# Shaping a minibinder against alpha-lytic protease

A tyrosine on a strand of alpha-lytic protease, a bacterial serine protease, offers its broad ring to both a helix and a loop of a 78-residue minibinder. All structures and binding changes here come from a computational model, not from measurement.

Target sequence: ANIVGGIEYSINNASLCSVGFSVTRGATKGFVTAGHCGTVNATARIGGAVVGTFAARVFPGNDRAWVSLTSAQTLLPRVANGSSFVTVRGSTEAAVGAAVCRSGRTTGYQCGTITAKNVTANYAEGAVRGLTQGNACMGRGDSGGSWITSAGQAQGVMSGGNVQSNGNNCGIPASQRSSLFERLQPILSQYGLSLVTG

Starting binder: MSEEKIKRLLKVVDETLKEKGVSEKIRKKFLKELRKILEEEGDDEFVVLIIEVEEVDGKITIKMSSNQGLPLVFEDKV

Computed backbone of the complex, before any changes:
């Protein structure tokens, strides 16, 4: 499969999440995603085909994971934006007030601004701390998907948000949205990963 | 939402409020209101509660956003 941020993958033929970013760990291909998407050794599939397994994760506390991929996969420095792409250029962290977009399998490519940092999300599994909040809308299944600036600076992976009964927060005003992502840089440093850039 | 999940989530929120410096008296009042809201939810899907705490001039405001309904705004005297 072509590994592109924001595309759908399944975990153990069951739940669905979104690819974050293509990475390498030495010779091993991978992608980063959310920790709540799967436990270690869970099988990731794209288009029904096995692409790899969860190599490591943290959830709760943090919400991060990476999937180690088979050699047959093609890593692309791209995040999906409809039929187009955003090229991944780096991982410079944007400030509160900066424009940011996210990509995922449920709501596609959605944009807004970063509104707060160091946010705690309280999940039944436990608290996740240190999240960045934006007002780009999201929906169930966008978990693990890319957050990226239009200039190609990767920000993090989707953790969660205040979805409404319809499964997303796209129908409420941006001022009421809380869409949360796990910062990318700690994921890369913790797991010794290199971001794939173009 | 199952009773077990409600209990877990209330415990997580209590710890978050404690970390934010909210007194035990106020935490108990807030959690009582939160329990009522959680008991009315019939959905066992993934639940996230985002809690914001603000204290200004002897008034504490606790705002909750959730994936199950309208935000809860709780206010009390410190």
């Amino acid at each position: 499969a072509n590994i592109v941020g924001g595309i759908e993958y399944s975990i153990n033929n069951a739940s669905l999440c979104s690819v974050g970013f293509s990475v390498t760990r030495g010779a091993t291909k991978g992608f980063v995603t959310a920790g709540h998407c799967g436990t270690v050794n869970a099988t990731a599939r794209i288009g029904g085909a096995v692409v790899g397994t969860f190599a490591a994760r943290v959830f709760p506390g943090n919400d991060r994971a990476w999937v180690s991929l088979t050699s047959a996969q093609t890593l692309l420095p791209r995040v999906a934006n409809g039929s187009s792409f955003v090229t991944v250029r780096g991982s410079t962290e944007a400030a509160v007030g900066a424009a940011v977009c996210r990509s995922g399998r449920t709501t596609g490519y959605q944009c807004g601004t970063i509104t707060a940092k160091n946010v705690t999300a309280n999940y039944a599994e436990g608290a996740v701390r240190g999240l960045t909040q934006g007002n780009a809308c999201m929906g169930r299944g966008d978990s693990g998907g890319s957050w990226i600036t239009s200039a190609g600076q990767a920000q993090g992976v989707m953790s969660g948000g205040n979805v409404q009964s319809n499964g997303n927060n796209c129908g409420i005003p941006a001022s009421q949205r809380s869409s949360l992502f796990e910062r990318l840089q700690p994921i890369l440093s913790q797991y010794g990963l290199s971001l794939v850039t173009g | 939402m199952s009773e077990e999940k409600i209990k877990r989530l209330l415990k997580v929120v209590d710890e978050t409020l404690k970390e934010k410096g909210v007194s035990e008296k106020i935490r108990k009042k807030f959690l009582k209101e939160l329990r009522k809201i959680l008991e009315e939810e019939g959905d066992d899907e993934f639940v996230v509660l985002i809690i914001e705490v603000e204290e200004v001039d002897g008034k504490i405001t606790i705002k909750m956003s959730s994936n199950q309904g309208l935000p809860l705004v709780f206010e009390d005297k410190v």

That tyrosine is target Y123, and binder L9, F46 and V48 gather around it. Next door, target N122 hydrogen-bonds with binder T16 and the backbone of L49. Each design modifies the parent, meaning the best binder so far.

## 1. Position 8

With R to V at position 8, the binder is predicted to hold the target less firmly. R8, in the first helix, only grazes target A124, yet the valine variant has no reliable modelled pose. So slight a contact does not explain the loss.

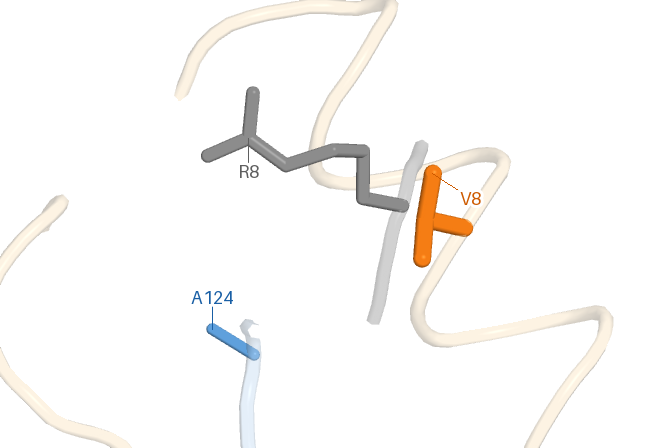
R to V at position 8 near target A124, with the old side chain gray, the new orange and the target blue. These views use one predicted model apiece and draw its polar contacts as dashes; the text follows the consensus of the predictions, so the two can differ.

## 2. Position 67

According to the prediction, the variant with N to F at position 67 binds about as well as the parent. This loop residue extends its contact from target V163 to R140, Q164 and S165, while binder D44 replaces E45 in a salt bridge with R140. The extra packing brings no clear gain, and N67 stays.

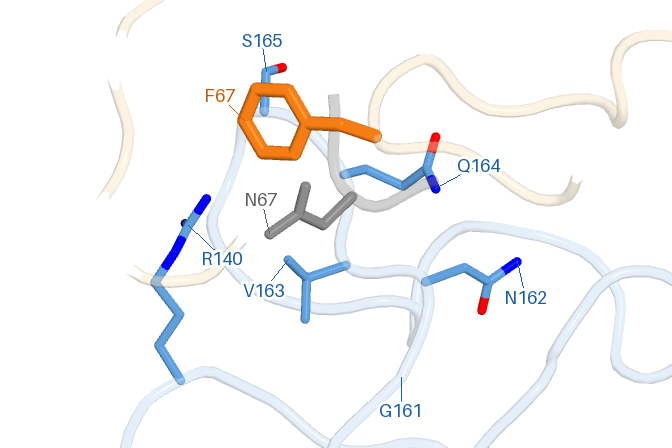
N to F at position 67, with target R140 and G161 through S165.

## 3. Position 9

Carrying L to V at position 9, the modelled complex appears far less stable. L9 reaches from the first helix to target Y123 and A124. Valine yields no dependable pose, perhaps because it is too short and less suited to a helix.

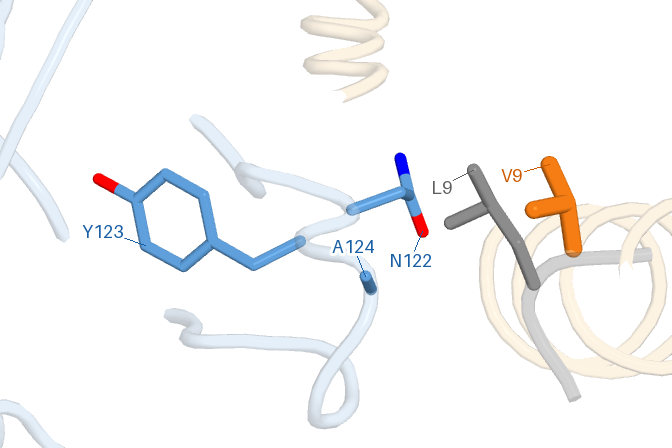
L to V at position 9, with target N122, Y123 and A124.

## 4. Position 12

Put simply, V to I at position 12 is expected to make the binder stick far less tightly. V12, on the same helix, rests against target N122, G126 and A127. The isoleucine variant cannot be placed with confidence, suggesting little room for an extra carbon.

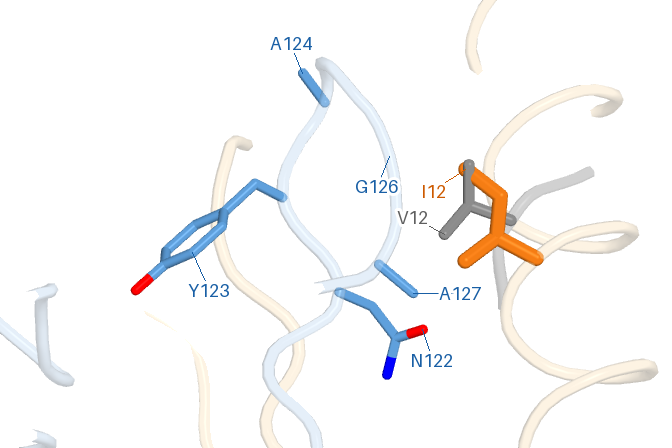
V to I at position 12, with target N122, G126 and A127.

## 5. Position 48

With V to M at position 48, the predicted hold is far firmer. Valine in this loop touches target Y123 and G161; methionine keeps both and adds A121 and G160. Its long, flexible side chain probably fills space that valine leaves empty. Elsewhere, binder E45 loses its salt bridge, and N67 trades target V163 for a backbone hydrogen bond to R140. This design becomes the parent.

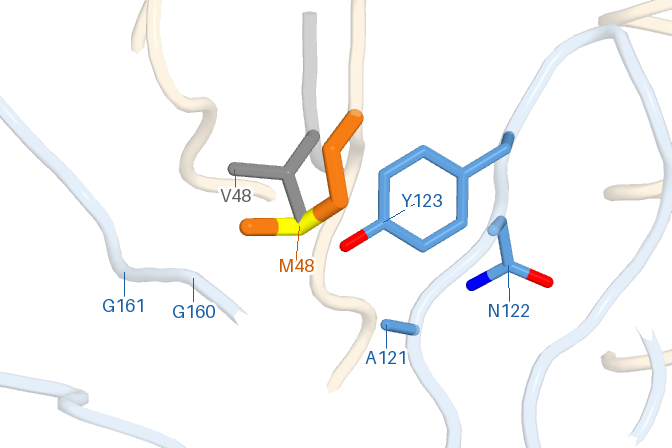
V to M at position 48, with target A121, Y123, G160 and G161.

## 6. Position 9

The variant with L to I at position 9 is predicted to bind far worse than the parent. Leucine's packing against target Y123 and A124 gives way to an uncertain pose. Isoleucine matches leucine in size but, like valine, branches next to the backbone, so shape is the likelier problem in both replacements.

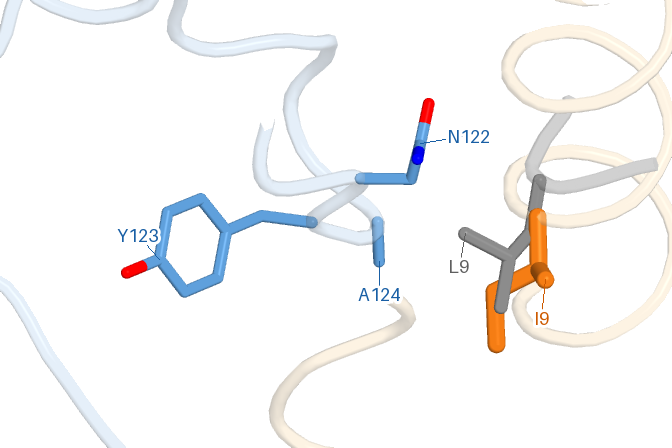
L to I at position 9, with target N122, Y123 and A124.

## 7. Position 68

Carrying Q to R at position 68, the computed complex appears slightly more stable. The loop glutamine only brushes target V163, whereas arginine lies near target R140, and binder T16 loses contact with target T120. Like charges normally repel, so the contacts do not explain this small gain. R68 is carried forward.

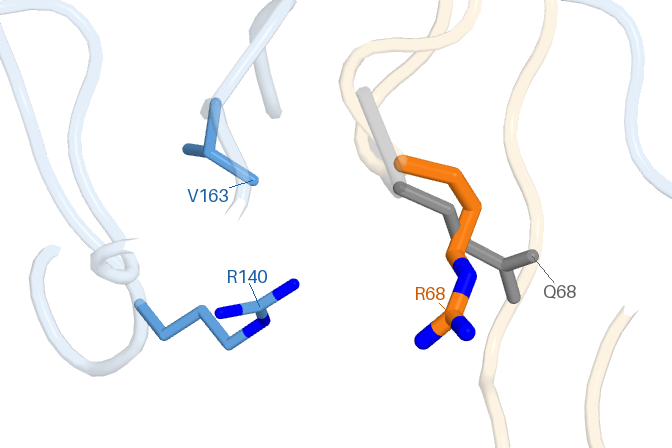
Q to R at position 68, with target R140 and V163.

## 8. Position 37

I to L at position 37 leaves the binder sticking much as before in the model. Neither residue, in the second helix, touches the target steadily. Contacts shift elsewhere, with binder F46 leaving target H36 and F59, but to no clear effect. I37 stays.

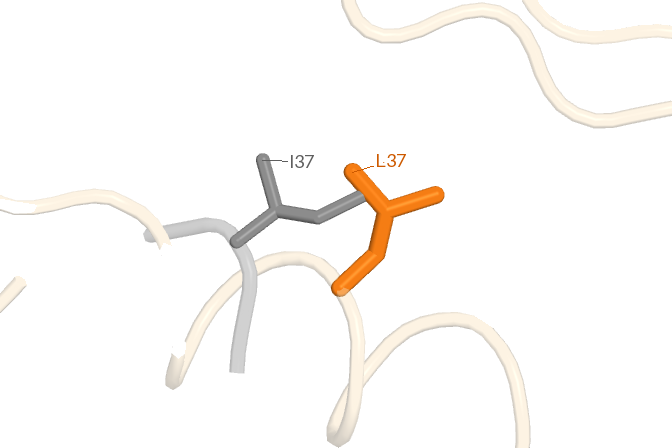
I to L at position 37, with no target residue close enough to draw.

## 9. Position 46

With F to L at position 46, the binder is expected to hold about as firmly. The parent's loop phenylalanine lies against target H36, F59 and Y123; leucine keeps only Y123, while the salt bridge from binder E45 to target R140 returns. An aromatic ring seems dispensable here, but the parent is unchanged.

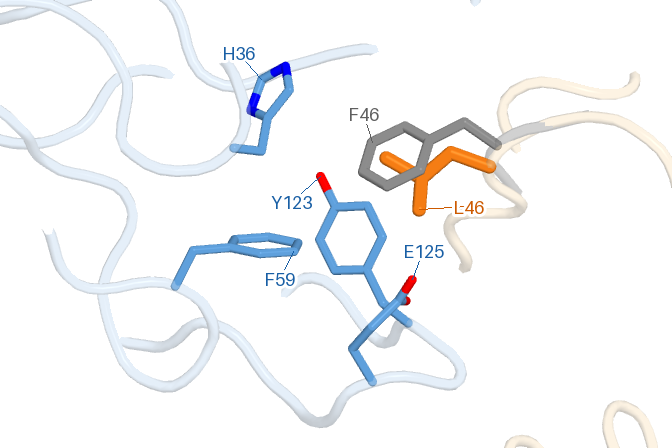
F to L at position 46, with target H36, F59 and Y123.

## 10. Positions 47 and 67

The variant with V to E at position 47 and N to L at position 67 binds far worse, according to the prediction. Loop residue V47 skims target N122 through A124, whereas E47 forms a salt bridge with R140. L67 gives up the hydrogen bond to R140 for contacts with target N162 through Q164. Meanwhile binder R8 and L9 lose target A124, and V13 loses N122. The new loop contacts may come at the helix's expense, though neither replacement can be singled out.

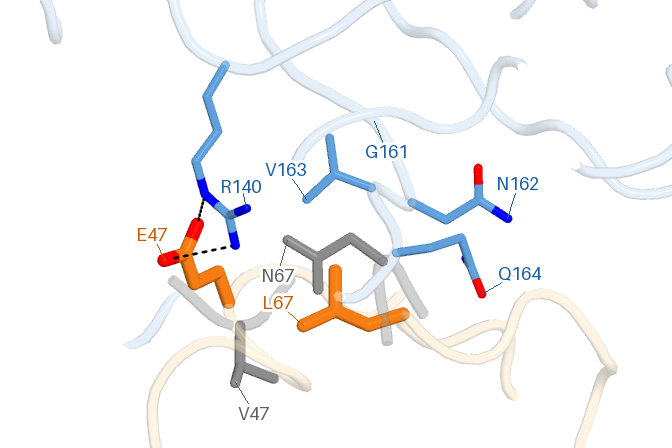
V to E at position 47 and N to L at position 67 near target R140 and G161 through Q164, with the old binder laid onto the new pose.

## 11. Positions 20 and 46

Carrying K to A at position 20 and F to L at position 46, the modelled complex appears less stable. L46 again keeps only target Y123. Since that replacement alone is neutral, suspicion falls on A20 or the combination. Position 20, in the first helix, has no lasting target contact either way, leaving the cause unclear.

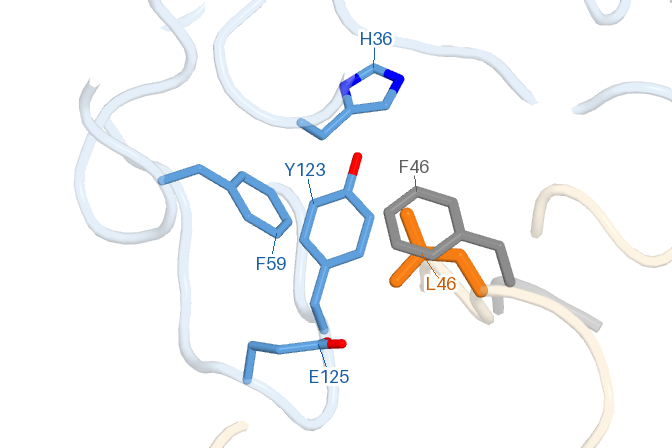
F to L at position 46, with target H36, F59 and Y123.

## 12. Positions 46 and 48

Together, F to E at position 46 and M to V at position 48 are predicted to make the binder stick far less tightly. The parent's side chains cover target Y123 and its surroundings; the variant has no trustworthy pose. Shortening residue 48 and putting a charge against aromatic rings could both contribute.

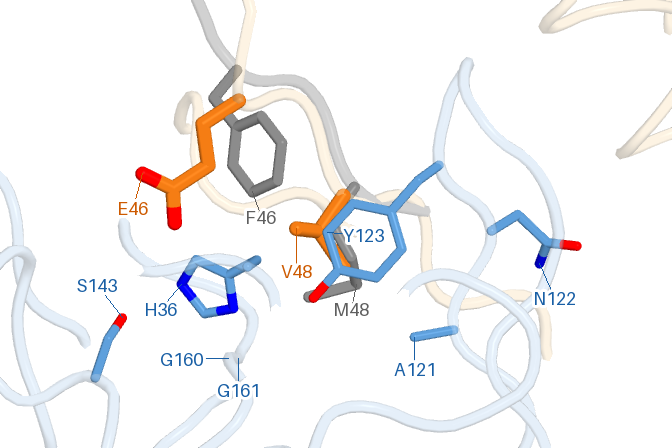
F to E at position 46 and M to V at position 48, with target H36, A121, Y123 and G161.

## 13. Positions 9 and 48

With L to I at position 9 and M to S at position 48, the computed hold is far weaker. Both original residues touch target Y123, and no convincing pose emerges without them. I9 is already damaging alone, so the cost of small, polar serine cannot be separated out.

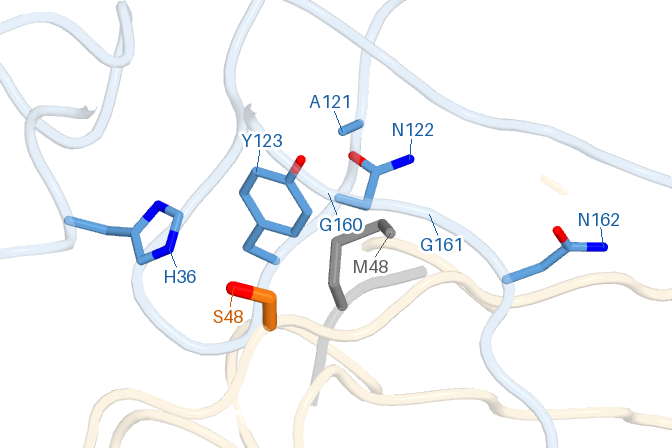
M to S at position 48, with target A121, Y123, G160 and G161.

## 14. Positions 16 and 47

The variant with T to S at position 16 and V to L at position 47 is predicted to bind much like the parent. Serine in the first helix loses threonine's packing against target N122 but keeps the hydrogen bond, which may matter more. Leucine, like valine, only skims target N122 through A124. Neither replacement is kept.

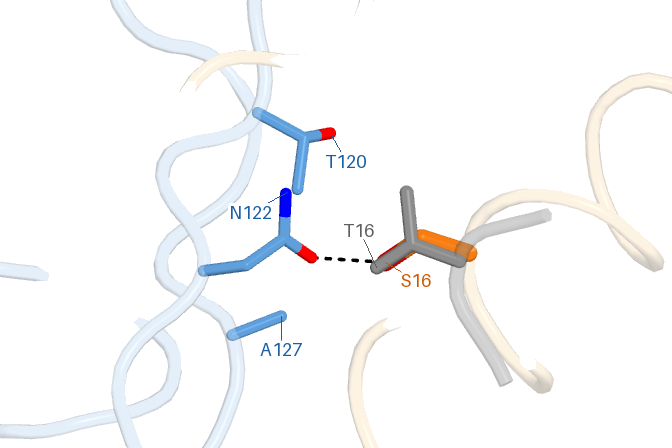
T to S at position 16, with target T120, N122 and A127.

## 15. Positions 46 and 71

Carrying F to L at position 46 and P to S at position 71, the modelled complex appears more stable. This time leucine retains phenylalanine's contacts with target H36, F59 and Y123. Position 71, in the third strand, makes no steady target contact before or after. Because L46 alone is neutral, S71 or the pairing probably helps, perhaps because serine restores a backbone NH that suits a strand. Both replacements are carried forward.

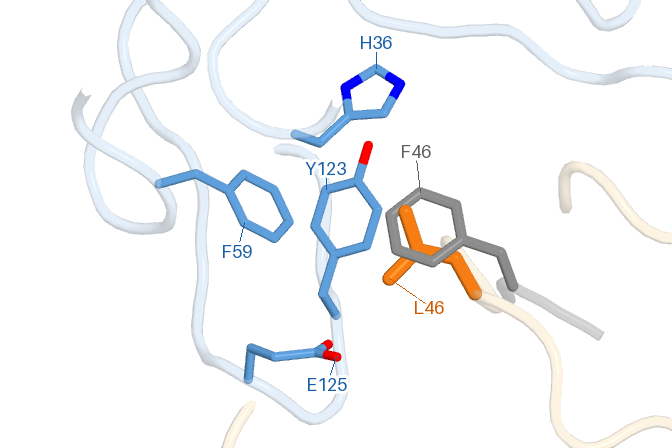
F to L at position 46, with target H36, F59 and Y123.

## 16. Position 37

On the new parent, I to L at position 37 is expected to leave the binder sticking about as before. The position still has no regular target partner. Binder E45 gains a salt bridge with target R140 as N67 loses its hydrogen bond there, and L46 leaves target F59. I37 stays.

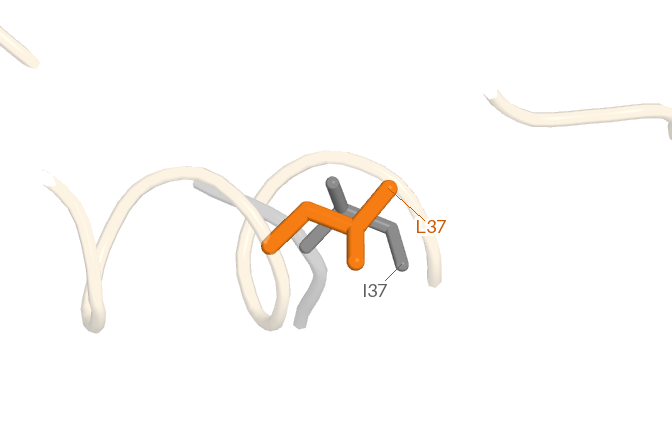
I to L at position 37, with no target residue close enough to draw.

## What the target wants

Design 15 is the best overall, with far better predicted binding than the start. It carries F to L at position 46, V to M at 48, Q to R at 68 and P to S at 71.

Final binder: MSEEKIKRLLKVVDETLKEKGVSEKIRKKFLKELRKILEEEGDDELVMLIIEVEEVDGKITIKMSSNRGLSLVFEDKV

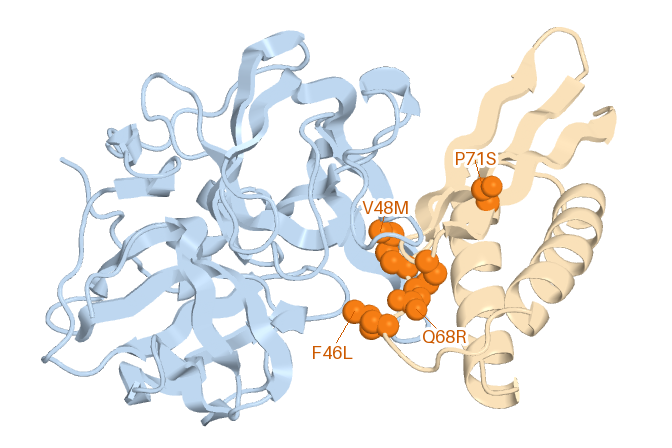
The final complex, with the target pale blue, the binder pale orange and side chains that differ from the start as orange spheres.

The predictions favor closely fitted nonpolar side chains around target N122 and Y123: methionine at binder position 48, leucine at 9, valine at 12, and leucine or phenylalanine at 46. Polar contacts frame this patch, with the hydroxyl at 16 and the backbone at 49 bonding to target N122, binder E19 pairing with target R129, and the backbone at 67 and 69 bonding to target R140 and V163. Arginine is slightly favored at 68, and serine at 71 is favored alongside L46.

The predictions argue against branching next to the backbone at 9, extra bulk at 12, valine at 8 and a short side chain at 48. They also caution against gaining loop contacts while loosening the first helix from the target.